# A nanobody against the strand edge of a bacterial cytotoxin

A tyrosine on an exposed strand marks this site on the target, a bacterial cytotoxin. It offers a binder both a backbone for hydrogen bonding and a ring to lean against. All structures and binding outcomes here come from computation, and none has been measured.

Target sequence: MARRVSAYRFSNTFKKQYQGLPAEIKKSFRTKLALFLEDMDHPSLRIKKIQGTKNRWEGSVTMKYRFTFHVEGDLVVFRAIGTHDILLRESGK

Starting nanobody: QWQLVESGGGLVQAGGSLRLSCTASGFALRDADDGWYRQTAGNEREWVALISAGGSIKYADSVKGRFTISRDNAKNTVYLQMNSLKPEDTAVYYCTAEKTYPRSGYDVYYWGQGTPVTVSS

Modelled complex:
């Protein structure tokens, strides 16, 4: 029972952070994105809701690198990508 | 509401041909960069072909001369004609579109559900 993703966009913050990533992390993200599109909840992505938020989610690229997103109806909006520090900007307000 | 729906996949013997179709609703394909990707289990999706909004066409090296992408704007449909098929062409084929929304100021990446193609030797 897969939760397929059929459409997504990238925030401007995500685009800037992505451009600054090492090439190996960019490749890893593309592999994880393929899994994400097949099943948003794929176990290897370690998807979890960001505590203190209504609609912000975290997933893993590698042990050190994370990405965040929110959902607008059928559209996934990728918000940020980087080391765990990106999560500091997602919580709360 | 938008949708991309692929069809035309199936089982075919090596050397054979298939034509994949992808019909869009909710947006016009002529205004998007449209394409085909394919995927085998556990791998990232591999780009196959592109037809841009302006009509420019590009192919991955592995399919040049064998595959042809085309678009019928009246039917809002993009096609992938696959000739001289090889077992290594076996994959799930996905229709894609990248649409710019000027009012919103961003690009959206759309994907169909995929249509399986199996090429037996």
């Amino acid at each position: 029972m897969a939760r397929r993703v059929s459409a997504y966009r990238f925030s401007n913050t995500f685009k800037k952070q992505y451009q600054g990533l090492p090439a190996e992390i960019k490749k890893s993200f593309r592999t994880k994105l393929a899994l994400f599109l097949e099943d948003m909840d794929h176990p290897s992505l370690r998807i979890k809701k960001i505590q203190g938020t209504k609609n912000r989610w975290e997933g893993s690229v590698t042990m050190k690198y994370r990405f965040t997103f929110h959902v607008e109806g059928d559209l996934v909006v990728f918000r940020a990508i980087g080391t765990h520090d990106i999560l500091l900007r997602e919580s709360g307000k | 509401q938008w949708q991309l729906v692929e069809s035309g996949g199936g089982l075919v013997q090596a050397g054979g041909s298939l034509r994949l179709s992808c019909t869009a609703s909710g947006f016009a394909l002529r205004d998007a960069d449209d394409g085909w990707y394919r995927q085998t289990a556990g791998n990232e999706r591999e780009w196959v072909a592109l037809i841009s909004a302006g009509g420019s066409i590009k192919y991955a090296d592995s399919v040049k001369g064998r595959f042809t992408i085309s678009r019928d704007n009246a039917k809002n449909t993009v096609y992938l004609q696959m000739n001289s098929l090889k077992p290594e062409d076996t994959a799930v084929y996905y229709c894609t579109a990248e649409k710019t929304y000027p009012r919103s100021g961003y690009d959206v990446y759309y994907w169909g559900q995929g249509t399986p193609v199996t090429v037996s030797s």

Residues are numbered sequentially along each chain, without an antibody numbering scheme. In the starting model, binder Y109 in CDR3 and W111 in the framework pair their backbones with target Y8 and S6, respectively. Binder Y106 rests against target R9, binder Y110 against target A7, and binder W2 against target S6 and A7. Framework residues E44, R45 and Y94 meet a target helix bearing R30, L37 and E38.

Each step makes one or more swaps in the working design, meaning the best binder predicted so far.

## CDR3 along the target strand

Step 1. Relative to the working design, Y110→L makes the nanobody a poorer predicted binder. Leucine still sits against target A7, but binder W2 loses its contact with that alanine, while binder V108 settles onto target R9. A broad ring may cover the small alanine better than leucine does.

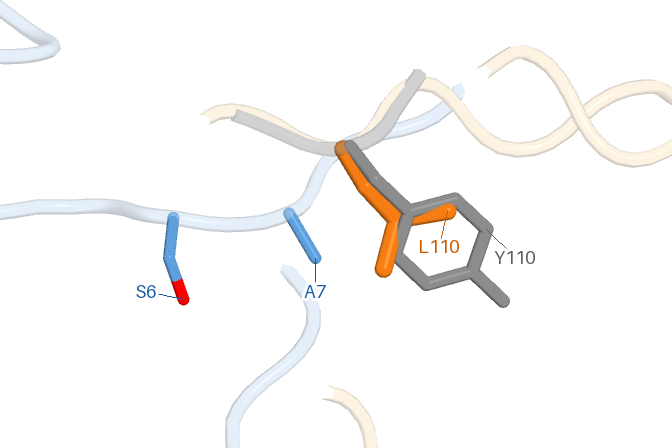
Y110→L beside target S6 and A7, with the old side chain in gray, the new one in orange and target residues in blue. Here and below, any dashes link polar atoms that lie close in one sampled model; the text counts only contacts that most of the models share.

Step 2. With Y106→E, the modelled interaction suffers. Glutamate stays against target R9 and adds a salt bridge to it, and binder V108 also comes to rest on that arginine. The charge pair apparently does not make up for losing tyrosine, whose flat ring can lie along an arginine side chain.

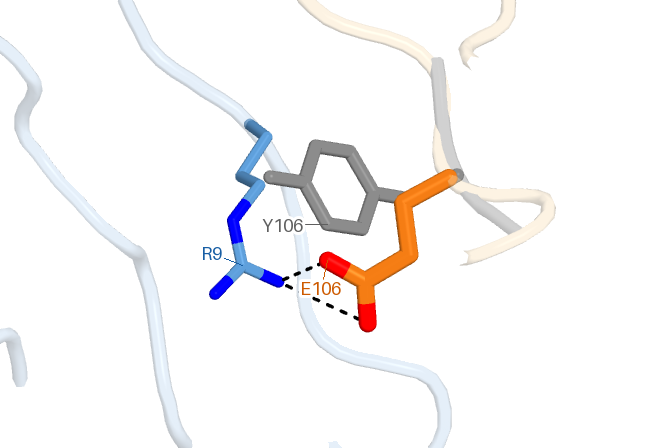
Y106→E beside target R9.

Step 3. The V108→I swap leaves predicted affinity about where it was. Valine only grazes target A7, Y8, R9 and L75, whereas the longer isoleucine makes firm contact with R9 and L75. The added packing brings no clear advantage, so the working design keeps valine.

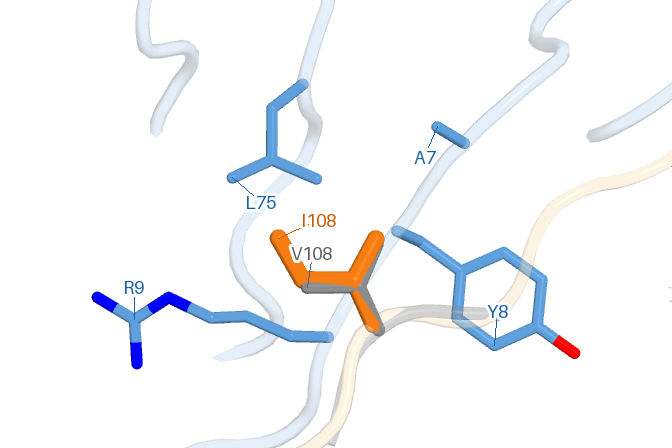
V108→I among target A7, Y8, R9 and L75.

Step 4. Together, Y106→P, D107→Y, V108→L and Y109→I make a far poorer predicted binder. The original stretch contacts target Y8, R9 and F10, but the variant cannot be placed reliably on the target. Losing the rings at 106 and 109 is a plausible cause, though the swaps cannot be judged separately here.

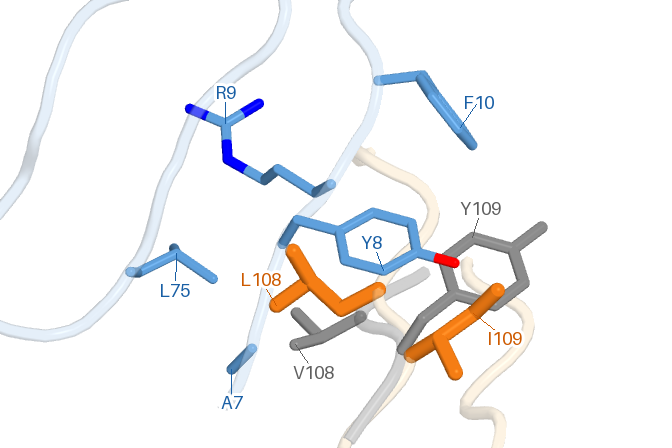
Y109→I and V108→L, with the variant laid onto the earlier design's pose, near target A7, Y8, R9, F10 and L75.

Step 5. With Y106→F, V108→A, Y109→H and Y110→S, the computed interaction suffers badly. All the tyrosines lying along target A7 to F10 change at once, and the model finds no dependable binding arrangement. There are therefore no new contacts to show which swap matters most.

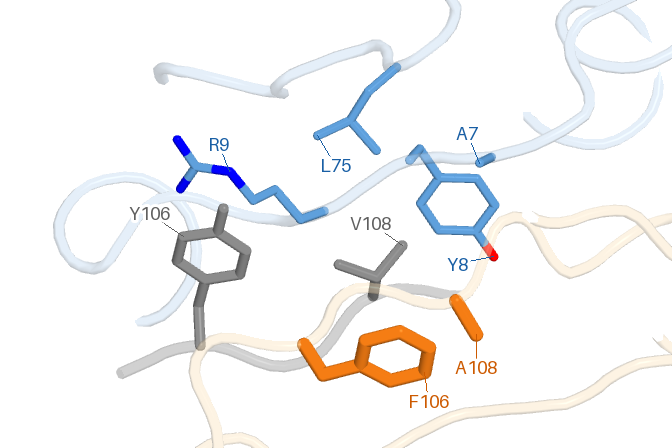
Y106→F and V108→A, with the variant laid onto the earlier design's pose, near target A7, Y8, R9 and L75.

Step 6. The Y106→D swap decreases predicted affinity. Like glutamate, aspartate stays against target R9 and forms a salt bridge, and binder V108 again gains contact with that arginine. Both acids fall short of tyrosine, which suggests that side-chain surface counts for more here than opposite charge.

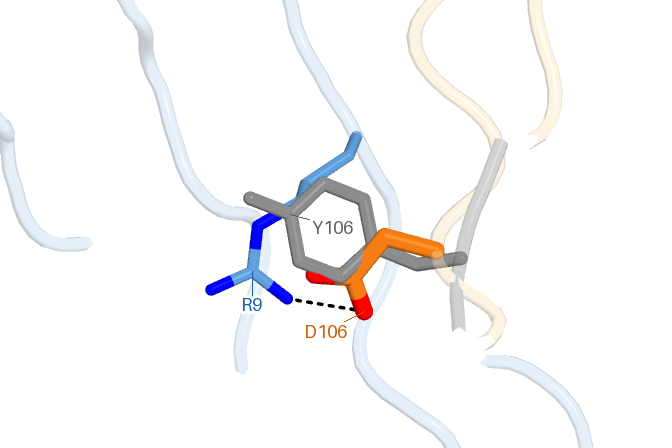
Y106→D beside target R9.

Step 7. Relative to the working design, Y109→W gives a much poorer binder in the prediction. Tyrosine pairs its backbone with target Y8 and fits its ring against Y8 and F10, while the tryptophan variant has no well-defined placement. The fused rings may be too bulky to fit while the backbones stay paired.

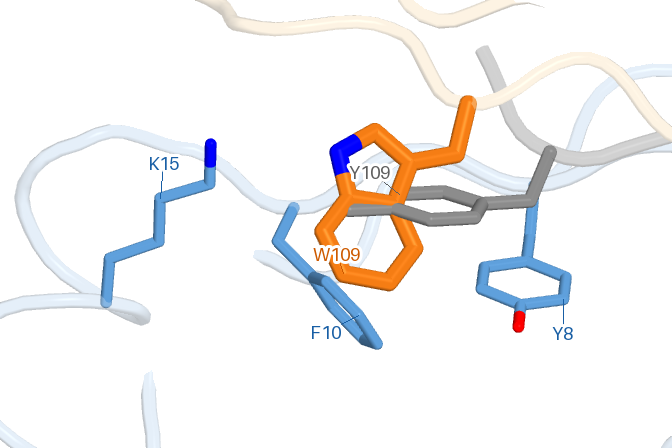
Y109→W near target Y8, F10 and K15.

## The contact segment and its surrounding loops

Step 8. With S104→E, the predicted interaction benefits. Neither serine nor glutamate at this CDR3 position touches the target consistently, so contacts do not explain the gain. Longer-range attraction to the target's many basic residues is one possibility. E104 joins the working design.

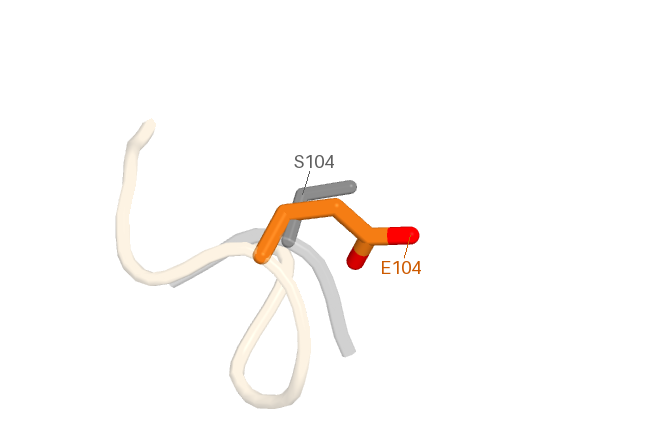
S104→E, with no target residue close enough to be drawn.

Step 9. The combination of Y106→H, D107→P, V108→I and Y110→F does not appreciably alter computed affinity. Histidine only brushes target R9 and its neighbours, and proline, like the aspartate it replaces, stays at the margin. Isoleucine gains contact with target R9 and L75, and phenylalanine keeps the contact with target A7. Small gains and losses may cancel, and none of these swaps is kept.

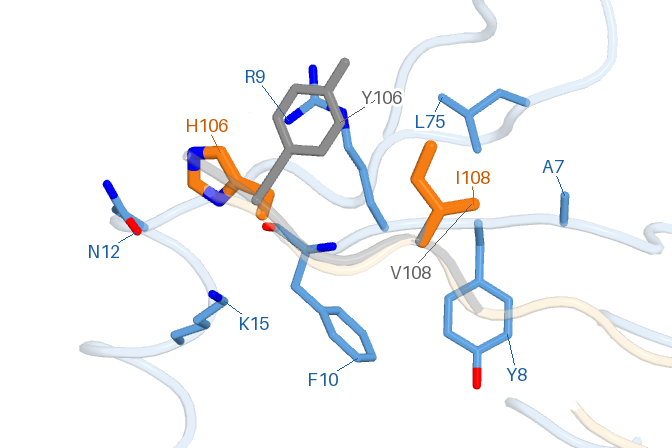
V108→I and Y106→H near target A7 to F10, N12, K15 and L75.

Step 10. Together, the binder swaps R30→S, D34→N, P102→S and Y109→H make a better predicted binder than the working design. Positions 30 and 34 in CDR1 and 102 in CDR3 have no lasting target contact before or after. Histidine preserves tyrosine's backbone hydrogen bond to target Y8 and its packing against Y8 and F10. The contacts do not reveal the source of the gain, and all four swaps go forward as a group.

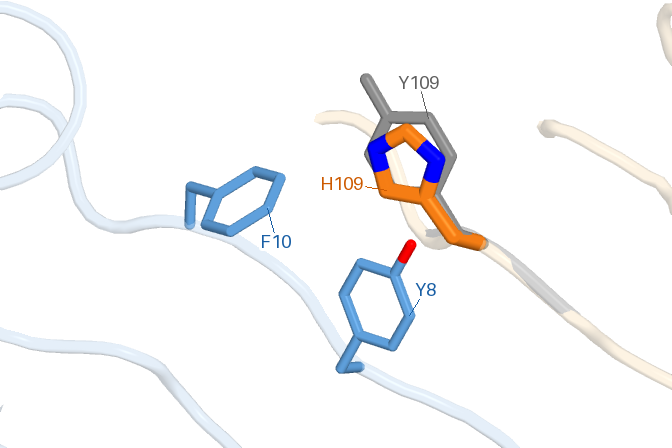
Y109→H beside target Y8 and F10.

Step 11. With E98→K, the modelled interaction benefits. This position near the start of CDR3 holds no steady contact with the target in either form. The charge moves in the opposite direction to S104→E, so net charge alone cannot explain both results, and an effect on the loop's own shape is possible. K98 enters the working design.

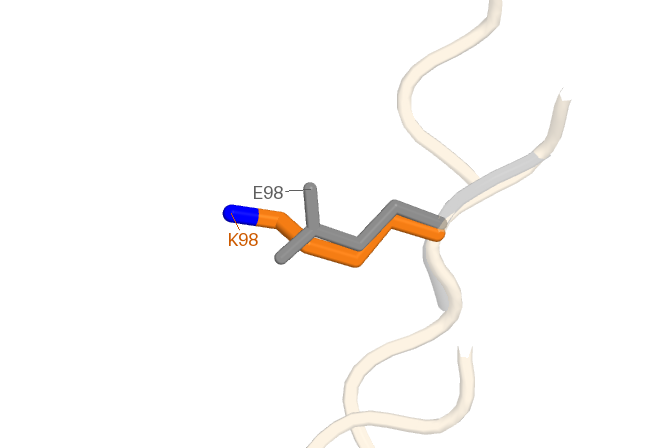
E98→K, with no target residue close enough to be drawn.

## The surface around target Y8, R9 and F10

Step 12. The set Y106→F, D107→E, V108→L and H109→F sharply decreases predicted affinity. The working design lies against target Y8, R9 and F10 through this segment, but the variant finds no convincing position. Each swap looks fairly conservative, so the segment seems sensitive to exact shape, although no single swap can be blamed from this step.

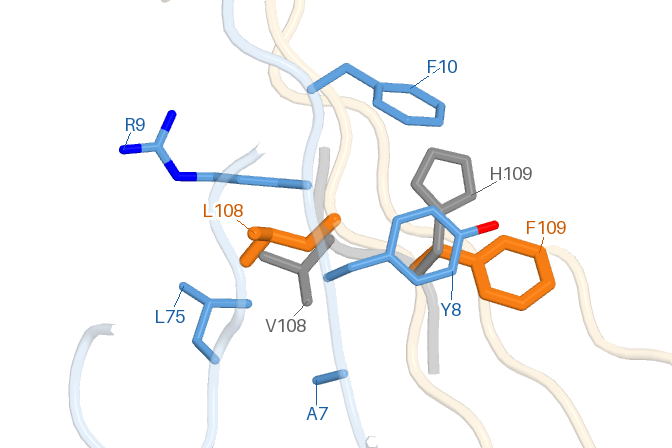
H109→F and V108→L near target A7, Y8, R9, F10 and L75.

Step 13. Relative to the working design, H109→Y gives a roughly equivalent predicted binder. Either ring lies against target Y8 and F10 with the backbone hydrogen bond intact. Binder Q1 gains a hydrogen bond to target D74, while binder W2 leaves target S6 and A7. H109 stays, and the tie suggests that the gain in step 10 owes more to the other swaps in that group.

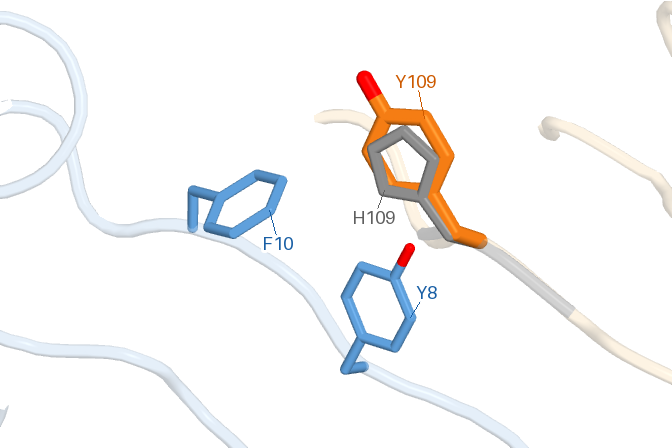
H109→Y beside target Y8 and F10.

Step 14. With G105→E, Y106→H, V108→A and Y110→V, the computed interaction suffers heavily. Beforehand, binder G105 skims target N12, and binder Y106 and Y110 cover target R9 and A7. Afterwards no reliable complex emerges. Smaller side chains along the strand and the loss of glycine's flexibility could both contribute.

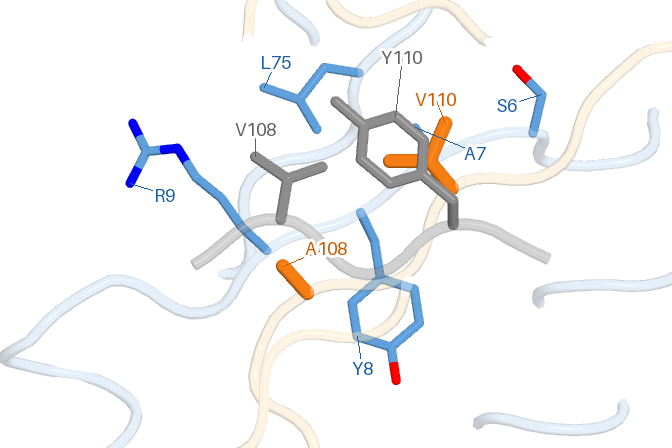
V108→A and Y110→V near target S6, A7, Y8, R9 and L75.

Step 15. The Y106→M swap decreases expected affinity. Methionine lies against target R9 just as tyrosine does, so the contact alone does not explain the drop. A flexible chain is probably a less effective partner for arginine's flat guanidinium group than a rigid aromatic ring.

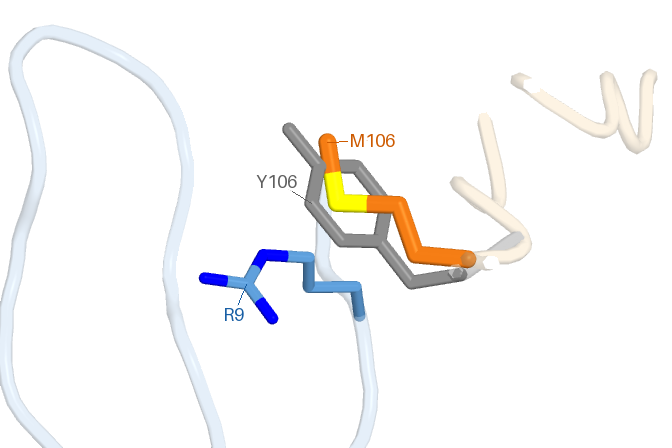
Y106→M beside target R9.

Step 16. Made in the present working design, Y106→D gives a far poorer predicted binder. Aspartate forms a salt bridge with target R9 but gives up the packing against it, and binder H109 loses its contact with target F10. Neither loss appears in step 6, which may be why the same swap costs more in this background.

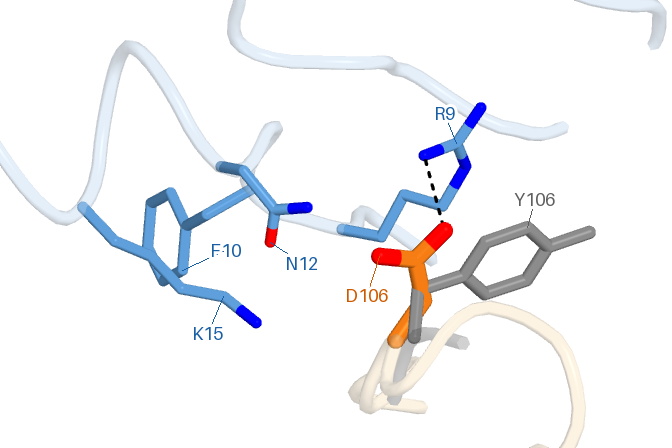
Y106→D near target R9, F10, N12 and K15.

## The stretch from target R4 to R9, and neighbouring L75

Step 17. With Y101→D, E104→N, V108→I and H109→Y, the predicted interaction suffers. Binder positions 101 and 104 still make no steady target contact, isoleucine touches the target only lightly, and tyrosine keeps histidine's contacts. Elsewhere, binder Q113 loses its packing against target R4. Since V108→I and H109→Y are each about neutral alone, suspicion falls on the swaps at 101 and 104, though neither is isolated.

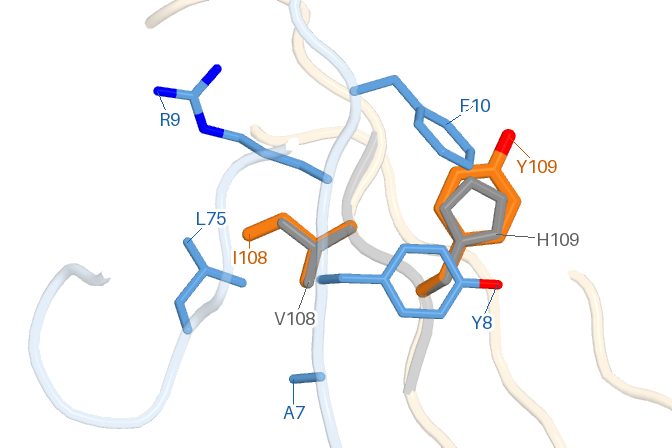
H109→Y and V108→I near target A7, Y8, R9, F10 and L75.

Step 18. The Y110→N swap greatly decreases modelled affinity. Where tyrosine covers target A7, asparagine only grazes S6 and A7. Binder W2 also comes away from target S6, and binder R45 from target L37. New backbone hydrogen bonds from binder W111 and G112 to target R4 do not compensate. Taken with Y110→L, this suggests that a large ring here helps seat the neighbouring framework.

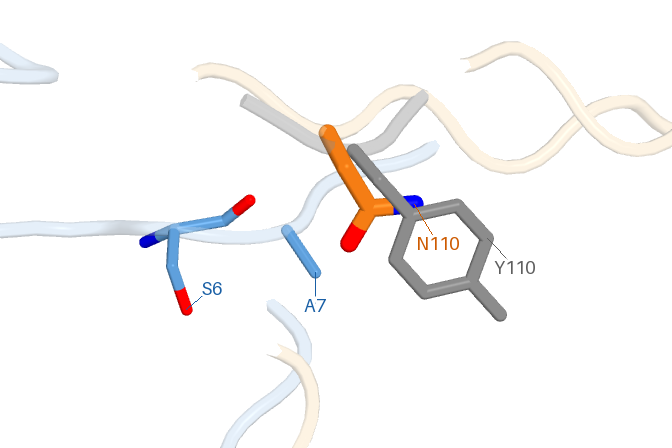
Y110→N beside target S6 and A7.

Step 19. Relative to the working design, V108→L makes the nanobody a far poorer predicted binder. Leucine presses against target R9 and L75, which valine only skims, and binder Q1 gains a hydrogen bond to target D74, but binder W2 loses target S6 and A7. Similar contact changes are harmless in steps 3 and 13, so they do not explain so large a drop. Valine and isoleucine both branch at the β-carbon and favor an extended backbone, which leucine may support less well.

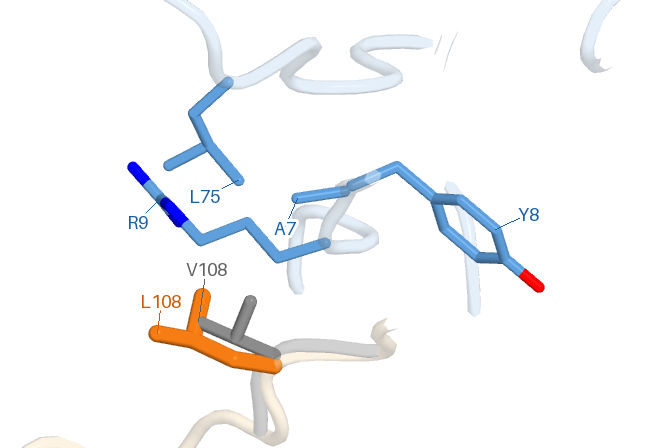
V108→L among target A7, Y8, R9 and L75.

## The whole interface

The best design overall is the one from step 11, which is predicted to bind far better than the starting nanobody. It carries R30→S, D34→N, E98→K, P102→S, S104→E and Y109→H, and its modelled interface is well defined.

Final nanobody: QWQLVESGGGLVQAGGSLRLSCTASGFALSDADNGWYRQTAGNEREWVALISAGGSIKYADSVKGRFTISRDNAKNTVYLQMNSLKPEDTAVYYCTAKKTYSREGYDVHYWGQGTPVTVSS

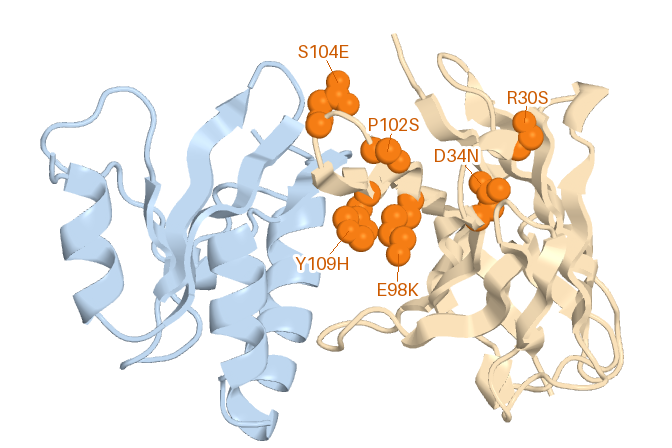
The final complex, with the target in pale blue, the binder in pale orange and the side chains that differ from the start as orange spheres.

The predictions favor a binder that pairs with the target strand, joining the backbones of binder 109 and W111 to target Y8 and S6. The framework surrounds this pairing: W111 also lies against target Y8 and L37, W2 against target S6 and A7, R45 against target L37, and Q113 against target R4. Binder E44 forms salt bridges with target K27 and R30. These framework residues are never swapped, so their importance is inferred from contacts alone.

In CDR3, the predictions favor tyrosine at 106 against target R9, valine or isoleucine at 108, and histidine or tyrosine at 109 against target Y8 and F10. Position 110 does best with an aromatic ring over target A7, with tyrosine retained and phenylalanine tolerated in one combination. Away from the direct contacts, the predictions also favor K98 and E104 in the binder.

The swaps to avoid, by the same predictions, are an acid or methionine at 106, leucine at 108, tryptophan at 109, and leucine or asparagine at 110. Rewriting much of the segment from 105 to 110 at once usually costs a great deal. On this target, preserving the shape of the side chains along the strand is expected to serve binding better than trading it for a salt bridge or extra bulk.